# Design review: a nanobody against a protein adenylyltransferase

The starting design was a nanobody (VHH) whose three binding loops lay against the helices and an exposed strand of a protein adenylyltransferase.

Target sequence: MKSLEEIKNILNAHKEELRRRYKVKELGIFGSYVRSKQKEGSDIDILAEFENEMELGGFEYIGLMTDLEDYLRETLNIKPHLASKKHAMASDKWELIKNEVVYVFVETKNANKIEI

Starting nanobody: QVQLVESGGALVQPGGSLRLSCAASGFTVRAGRPRWYRQAPGKEREWVAAIRGVFGRTTYEDSVKGRFTISRDDARNTVYLQMNSLKPEDTAVYYCAAEIAYFDGDFYLKYSGEHWGQGTQVTVSS

Folding the sequences together gives this model.
């Protein structure tokens, strides 16, 4: 049974593939794995946001979600319970999710870049 | 709404070839996890082949390995079953099936039960 930190490390190791191939902008973990209440066989609650997702058609969005679910299951060897950030933000549960979610990717910033 | 329409079933001689098609509407075949099943007279419906995932990983029932090839054309939203070296025991109605992913006012990805086409008859006989 994997810890939250182990899961974050695995996902960060796959960051480039997730972003380029699966169009993932952001992944967050919430639910039992964040609260340290996961049991053997627990699904992992994962919040997904895609690049340019407002430009995606409904079927294309669904296709990306199912492709991502397959990839995460194989990569983590844990059953993912995949949530759409777009739909979650519109739900009455967003404040709860927002306050507990742990975002996975380490943001790389070009802080020394100088604009002329 | 959701429809799966099979075509290409025919009467062929042993050793012959056929290509079955499954045209999908109301969902994308990339998201629907398409599969082929078949049902011979007096037998239960049995799984034949599946294609899944971003890379299109294929799996086959042992008796068809090396003879049948499942594929999909995402641009035409169609799934194919190429059947070669056909044998009399391949005689069956062939069905296309898919699970459909959706959201229904919730934020978790959900899956329907299986959706089925009406089937196409393949008969392998002298």
């Amino acid at each position: 049974m994997k810890s939250l930190e182990e899961i974050k490390n695995i996902l960060n190791a796959h960051k480039e593939e997730l972003r380029r191939r699966y169009k993932v902008k952001e992944l967050g973990i919430f639910g039992s794995y964040v609260r340290s209440k996961q049991k053997e066989g627990s699904d992992i609650d994962i919040l997904a946001e895609f690049e340019n997702e407002m430009e995606l058609g409904g079927f294309e969005y669904i296709g990306l979600m199912t492709d991502l679910e397959d990839y995460l299951r194989e990569t983590l060897n844990i059953k993912p319970h995949l949530a759409s950030k777009k739909h979650a933000m519109a739900s009455d549960k967003w404040e709860l999710i927002k306050n507990e979610v742990v975002y996975v990717f380490v943001e790389t910033k070009n802080a020394n870049k100088i604009e002329i | 709404q959701v429809q799966l329409v099979e075509s290409g079933g025919a009467l062929v001689q042993p050793g012959g070839s056929l290509r079955l098609s499954c045209a999908a509407s109301g969902f994308t075949v990339r998201a629907g996890r398409p599969r082929w099943y078949r049902q011979a007279p007096g037998k239960e419906r049995e799984w034949v082949a599946a294609i899944r995932g971003v890379f299109g990983r294929t799996t086959y029932e042992d008796s068809v390995k090396g003879r049948f090839t499942i594929s999909r054309d995402d641009a035409r939203n169609t799934v194919y079953l190429q059947m070669n070296s056909l044998k009399p025991e391949d005689t069956a109605v062939y069905y296309c099936a898919a699970e459909i992913a959706y959201f229904d006012g919730d934020f978790y990805l959900k899956y329907s039960g299986e959706h089925w086409g009406q089937g196409t008859q393949v008969t392998v006989s002298s």

All structures were predictions, and each effect described here came from a model's rating of the interface, with nothing measured. Residues are numbered sequentially along each chain, without an antibody scheme.

CDR1 rested on target F59 and I62, while binder R33 and R52 formed salt bridges with the acidic patch at target E69 and D70. CDR2 also reached target D67 and R21. In CDR3, the backbones of F107 and L109 paired with the target strand at S84 and L82, and binder F103 sat among target Y61, I62, M65, S84 and H87.

## CDR2 and the neighbouring strand

The first candidate, V54K in CDR2, ranked higher than the start and became the running best. Valine had packed against target D67, whereas lysine made a backbone hydrogen bond to it. A positive charge may have suited this acidic surface, although no salt bridge appeared.

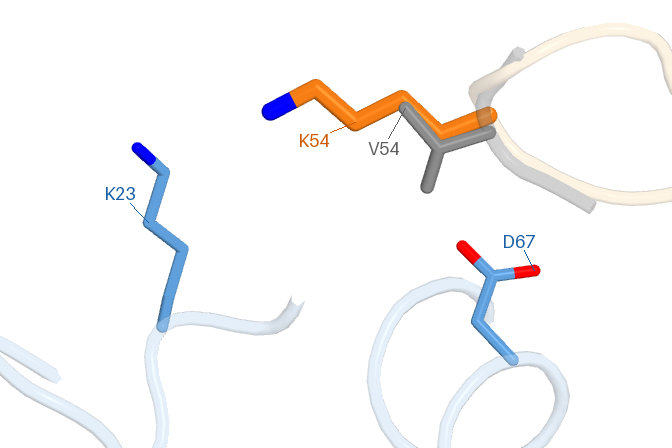
V54K near target K23 and D67, with the old binder laid onto the new pose, the old side chain gray, the new one orange and target residues blue. In every panel, a dashed line is a polar contact in that particular model; the text follows the consensus of the predictions, so the two can differ.

R30I/R52Q/K54Y/F107G was predicted to improve binding further and was carried forward. Binder I30 met target E60, and Q52 replaced the salt bridge to target D70 with a hydrogen bond. Binder Y54 lay along target E60, G63 and L64, bonding backbone to backbone with G63. Binder G107 gave up the ring's extensive packing but kept the backbone bond to target S84. No single mutation could be credited.

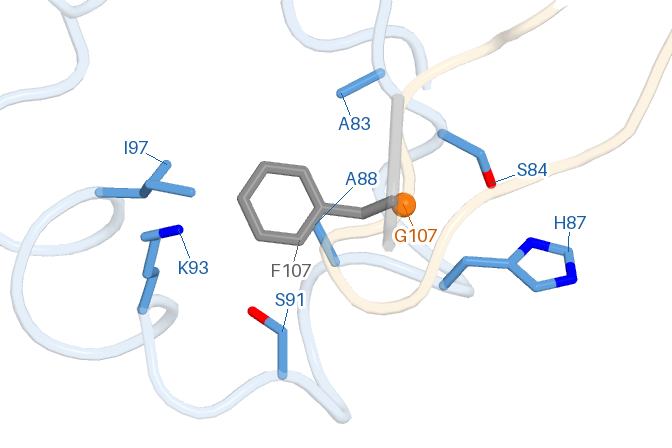
F107G beside target A83, S84, H87, A88 and K93.

With F55M, computed binding stayed about level, and the running best was kept. Methionine left target L64 but still covered R21, Y22 and D67, suggesting that the ring was not essential.

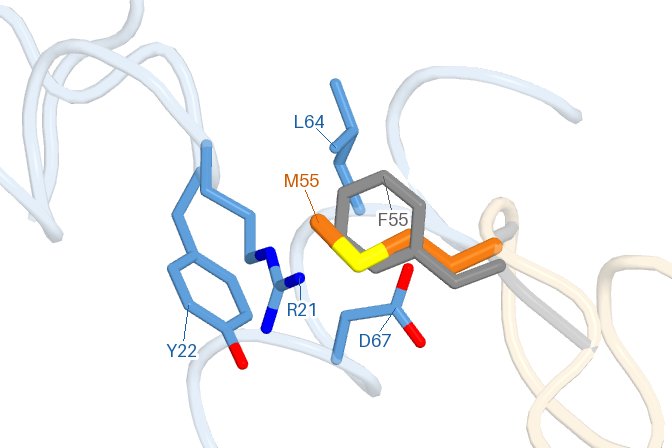
F55M among target R21, Y22, L64 and D67.

Y108S in CDR3 ranked about the same as the running best and was not adopted. Tyrosine had contacted target F30, H81 and A83 and hydrogen-bonded to D45, while serine only grazed target L82 and A83. Those tyrosine contacts apparently contributed little overall.

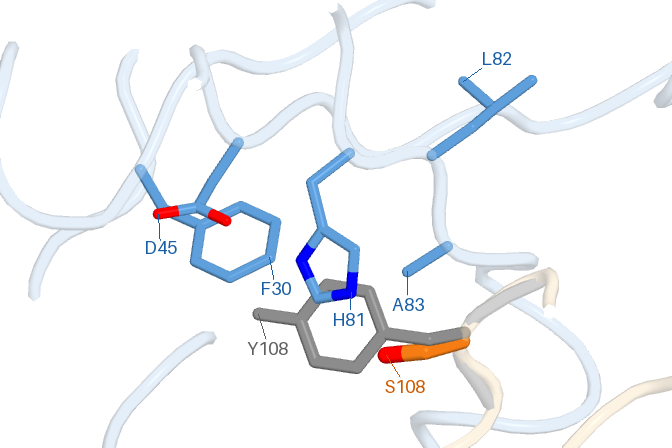
Y108S with target F30, D45, H81, L82 and A83.

Y54H was predicted to impair binding. Histidine reproduced tyrosine's contacts with target E60, G63, L64 and D67, so these did not explain the drop. Elsewhere, binder I30 and A31 lost packing while other residues gained contacts.

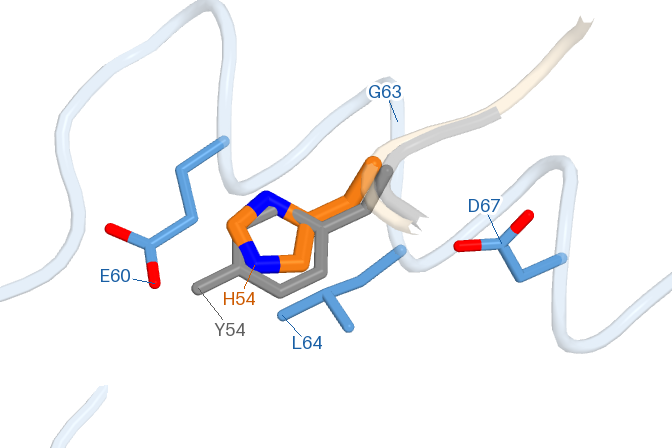
Y54H against target E60, G63, L64 and D67.

Y54T also ranked lower, leaving tyrosine in place. Threonine hydrogen-bonded to the backbone of target L64 but lost the packing along the helix, and binder F55 lost its hold on that leucine. A short, branched side chain, like the original valine, may have covered too little of this surface.

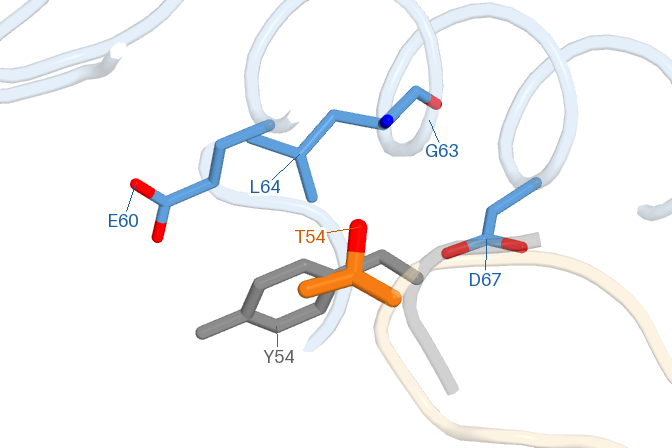
Y54T against target E60, G63, L64 and D67.

## CDR1 and the central helix

T28S raised computed binding and joined the running best. Both threonine and serine leaned on target F59, so the contacts gave no clear reason why removing a methyl group helped.

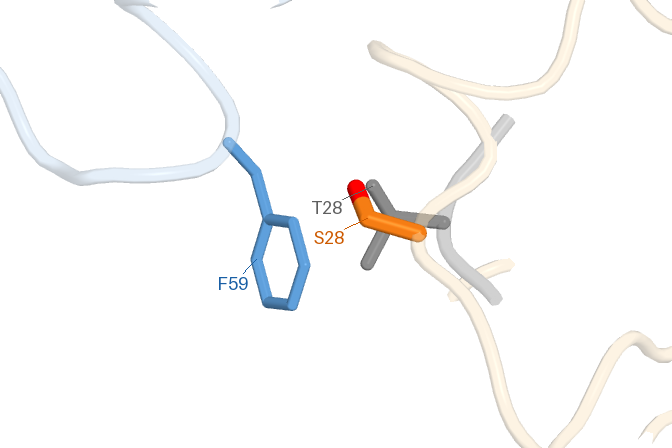
T28S next to target F59.

The candidate G32A/Y54K/G113P ranked higher and took over as the running best. Binder K54 retained tyrosine's packing and backbone bonds, plausibly using its long aliphatic stem in place of the ring. Binder positions 32 and 113 had no lasting target contact before or after, though replacing glycines may have stiffened the loops. Binder A31 gained contact with target F59, and binder Q52 with target T66. The mutations' separate effects remained unresolved.

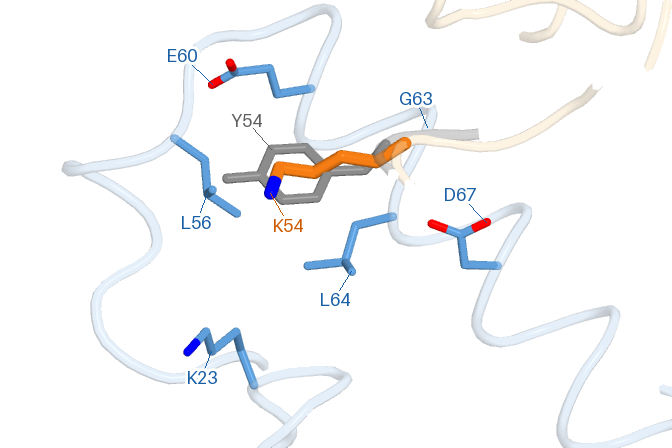
Y54K with target K23, L56, E60, G63, L64 and D67.

## CDR3 between helix and strand

A31E/Y108T/L109M lowered computed binding and was set aside. Binder E31 kept alanine's contacts but brought negative charge toward an acidic helix. Of tyrosine's partners, T108 kept only target H81, and binder M109 lost target E69. Since serine had been tolerated at 108, the missing ring alone was an unconvincing explanation.

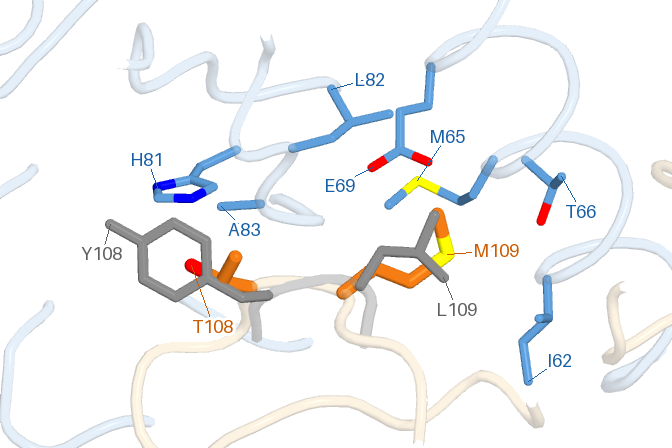
L109M and Y108T near target M65, E69, H81, L82 and A83.

R33K/G53L/L109Y ranked far lower. The complex could not be modelled reliably, leaving no new contacts to interpret. Previously, binder G53 had lain close to the target helix and L109 had rested on target M65 and E69, so crowding by larger side chains was one possibility.

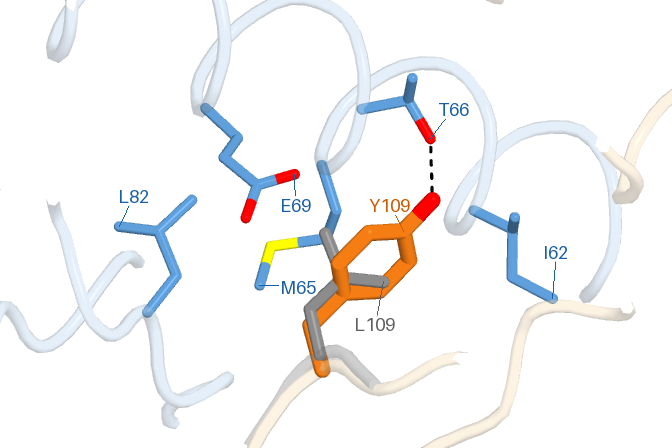
L109Y with target I62, M65, T66, E69 and L82.

F103L/D106R/L109W was predicted to impair binding severely. Binder L103 no longer reached target I62 and M65, while W109 touched both but left target E69. Binder D106 had made a hydrogen bond to target S91 and a salt bridge to target K93, and arginine kept neither. Any of these changes could have contributed.

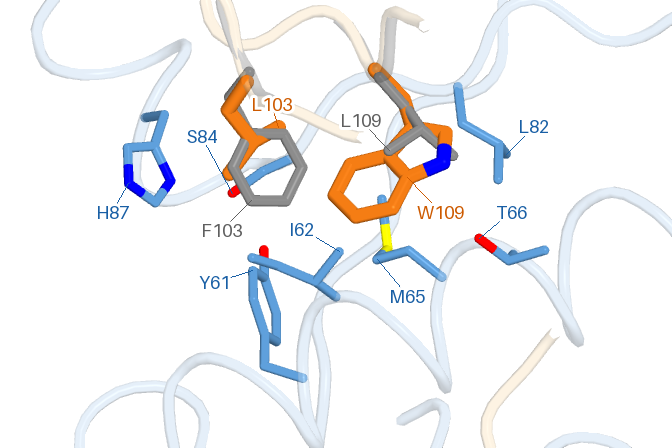
L109W and F103L among target Y61, I62, M65, L82 and H87.

L109I alone left computed binding essentially unchanged, so leucine stayed. Isoleucine traded packing on target E69 for target L82 while preserving the M65 contact and the backbone pairing. An aliphatic side chain of the same size seemed an adequate substitute.

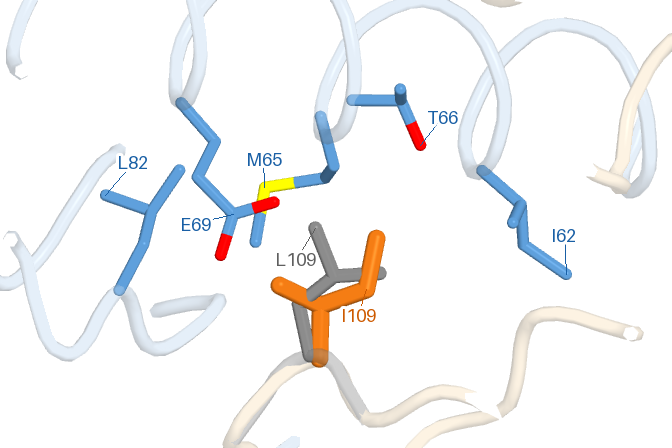
L109I beside target M65, E69 and L82.

## The hydrophobic patch and its polar rim

Computed binding fell sharply with S28W/Q52I/F103Q/G107W. Binder Q103 exchanged all of phenylalanine's packing for a hydrogen bond to target H87, and I52 lost the hydrogen bond to target D70. Binder W28 stayed on target F59, and W107 added packing on target H87 and A88. Uncovering the hydrophobic patch was a plausible cause, though it was not tested alone.

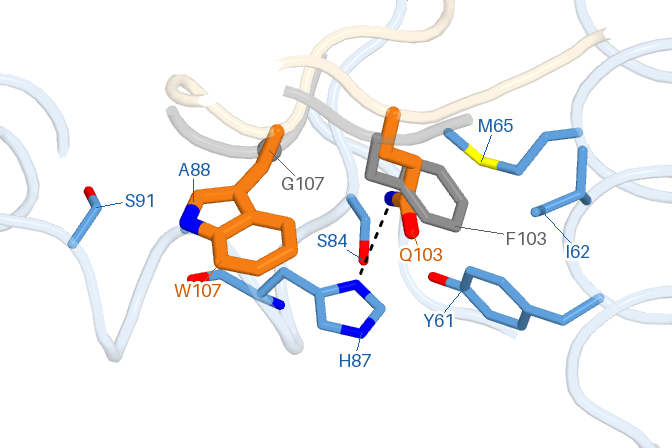
G107W and F103Q with target Y61, I62, M65, S84, H87 and A88.

R33W/F55D/R57E/Y108H ranked far below the running best. Binder D55 formed a salt bridge with target R21 but left Y22 and L64 and sat near the like charge of target D67. Binder E57 lost arginine's salt bridges to target D70 and E74. Binder W33 found no stable partner, and H108 lost target F30 and D45. Adding acids opposite an acidic helix probably contributed.

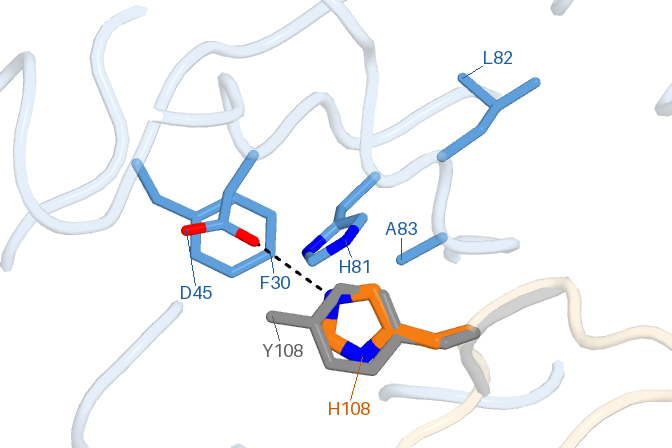
Y108H near target F30, D45, H81 and A83.

For I30S/Q52R/F103L, computed binding went down. Binder S30, like isoleucine, only brushed the target, while binder R52 and R33 regained their original salt bridges. However, L103 lost target I62, M65 and S84, and binder K54 came away from target E60 and G63. The restored charge pairs apparently did not make up for the poorer fit.

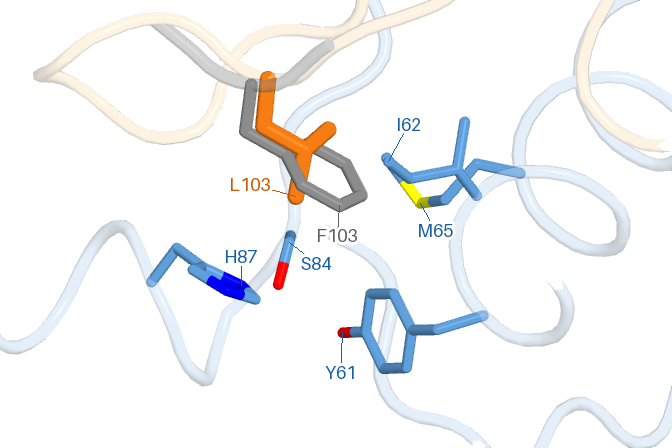
F103L among target Y61, I62, M65, S84 and H87.

G53N/G107H/Y108T was predicted to impair binding greatly. Binder N53 gained a backbone hydrogen bond to target D67, but neighbouring K54 lost its packing and backbone bond with target G63. Binder H107 added contact with target H87 and A88, while T108 held only target H81. A side chain at 53 may have displaced CDR2, although the other mutations confounded that reading.

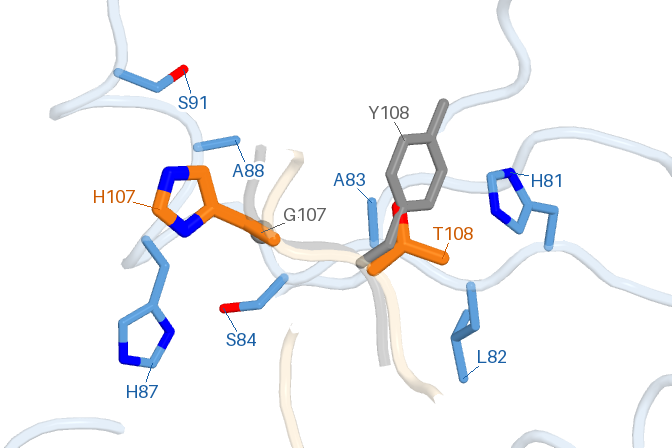
G107H and Y108T along target H81, A83, S84, H87 and A88.

## The whole interface

The best design overall was the one reached with G32A/Y54K/G113P. It differed from the start by T28S/R30I/G32A/R52Q/V54K/F107G/G113P, ranked far higher, and had a confidently predicted interface.

Final nanobody: QVQLVESGGALVQPGGSLRLSCAASGFSVIAARPRWYRQAPGKEREWVAAIQGKFGRTTYEDSVKGRFTISRDDARNTVYLQMNSLKPEDTAVYYCAAEIAYFDGDGYLKYSPEHWGQGTQVTVSS

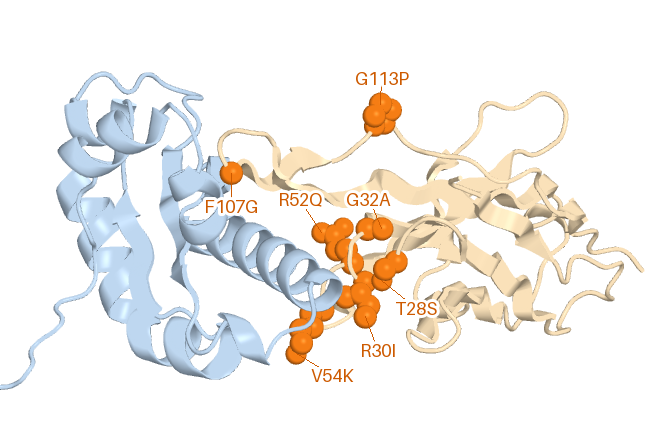
The final complex, with the target pale blue, the binder pale orange and side chains that differ from the start as orange spheres.

In CDR3, the predictions favored backbone pairing from binder 107 and 109 to target S84 and L82, with leucine or isoleucine at 109 against target M65. They also favored phenylalanine at 103 over target Y61, I62 and M65, though it was only ever replaced alongside other mutations. Glycine sufficed at binder 107, and 108 tolerated serine.

Along the helix, the predictions favored a long side chain at binder 54, lysine or tyrosine, followed by a hydrophobic phenylalanine or methionine at 55. Serine outranked threonine at binder 28. The best design's polar contacts included binder Q52 to target D70, binder R57 to target D70 and E74, binder D106 to target S91 and K93, and binder Y111 to target T66 and E69.

The clearest residues to avoid were valine, threonine and histidine at binder 54. On the weaker evidence of combined mutations, the predictions also disfavored new acids facing the helix, replacing binder G53, reversing the charge of binder D106, and placing large aromatics at binder 109.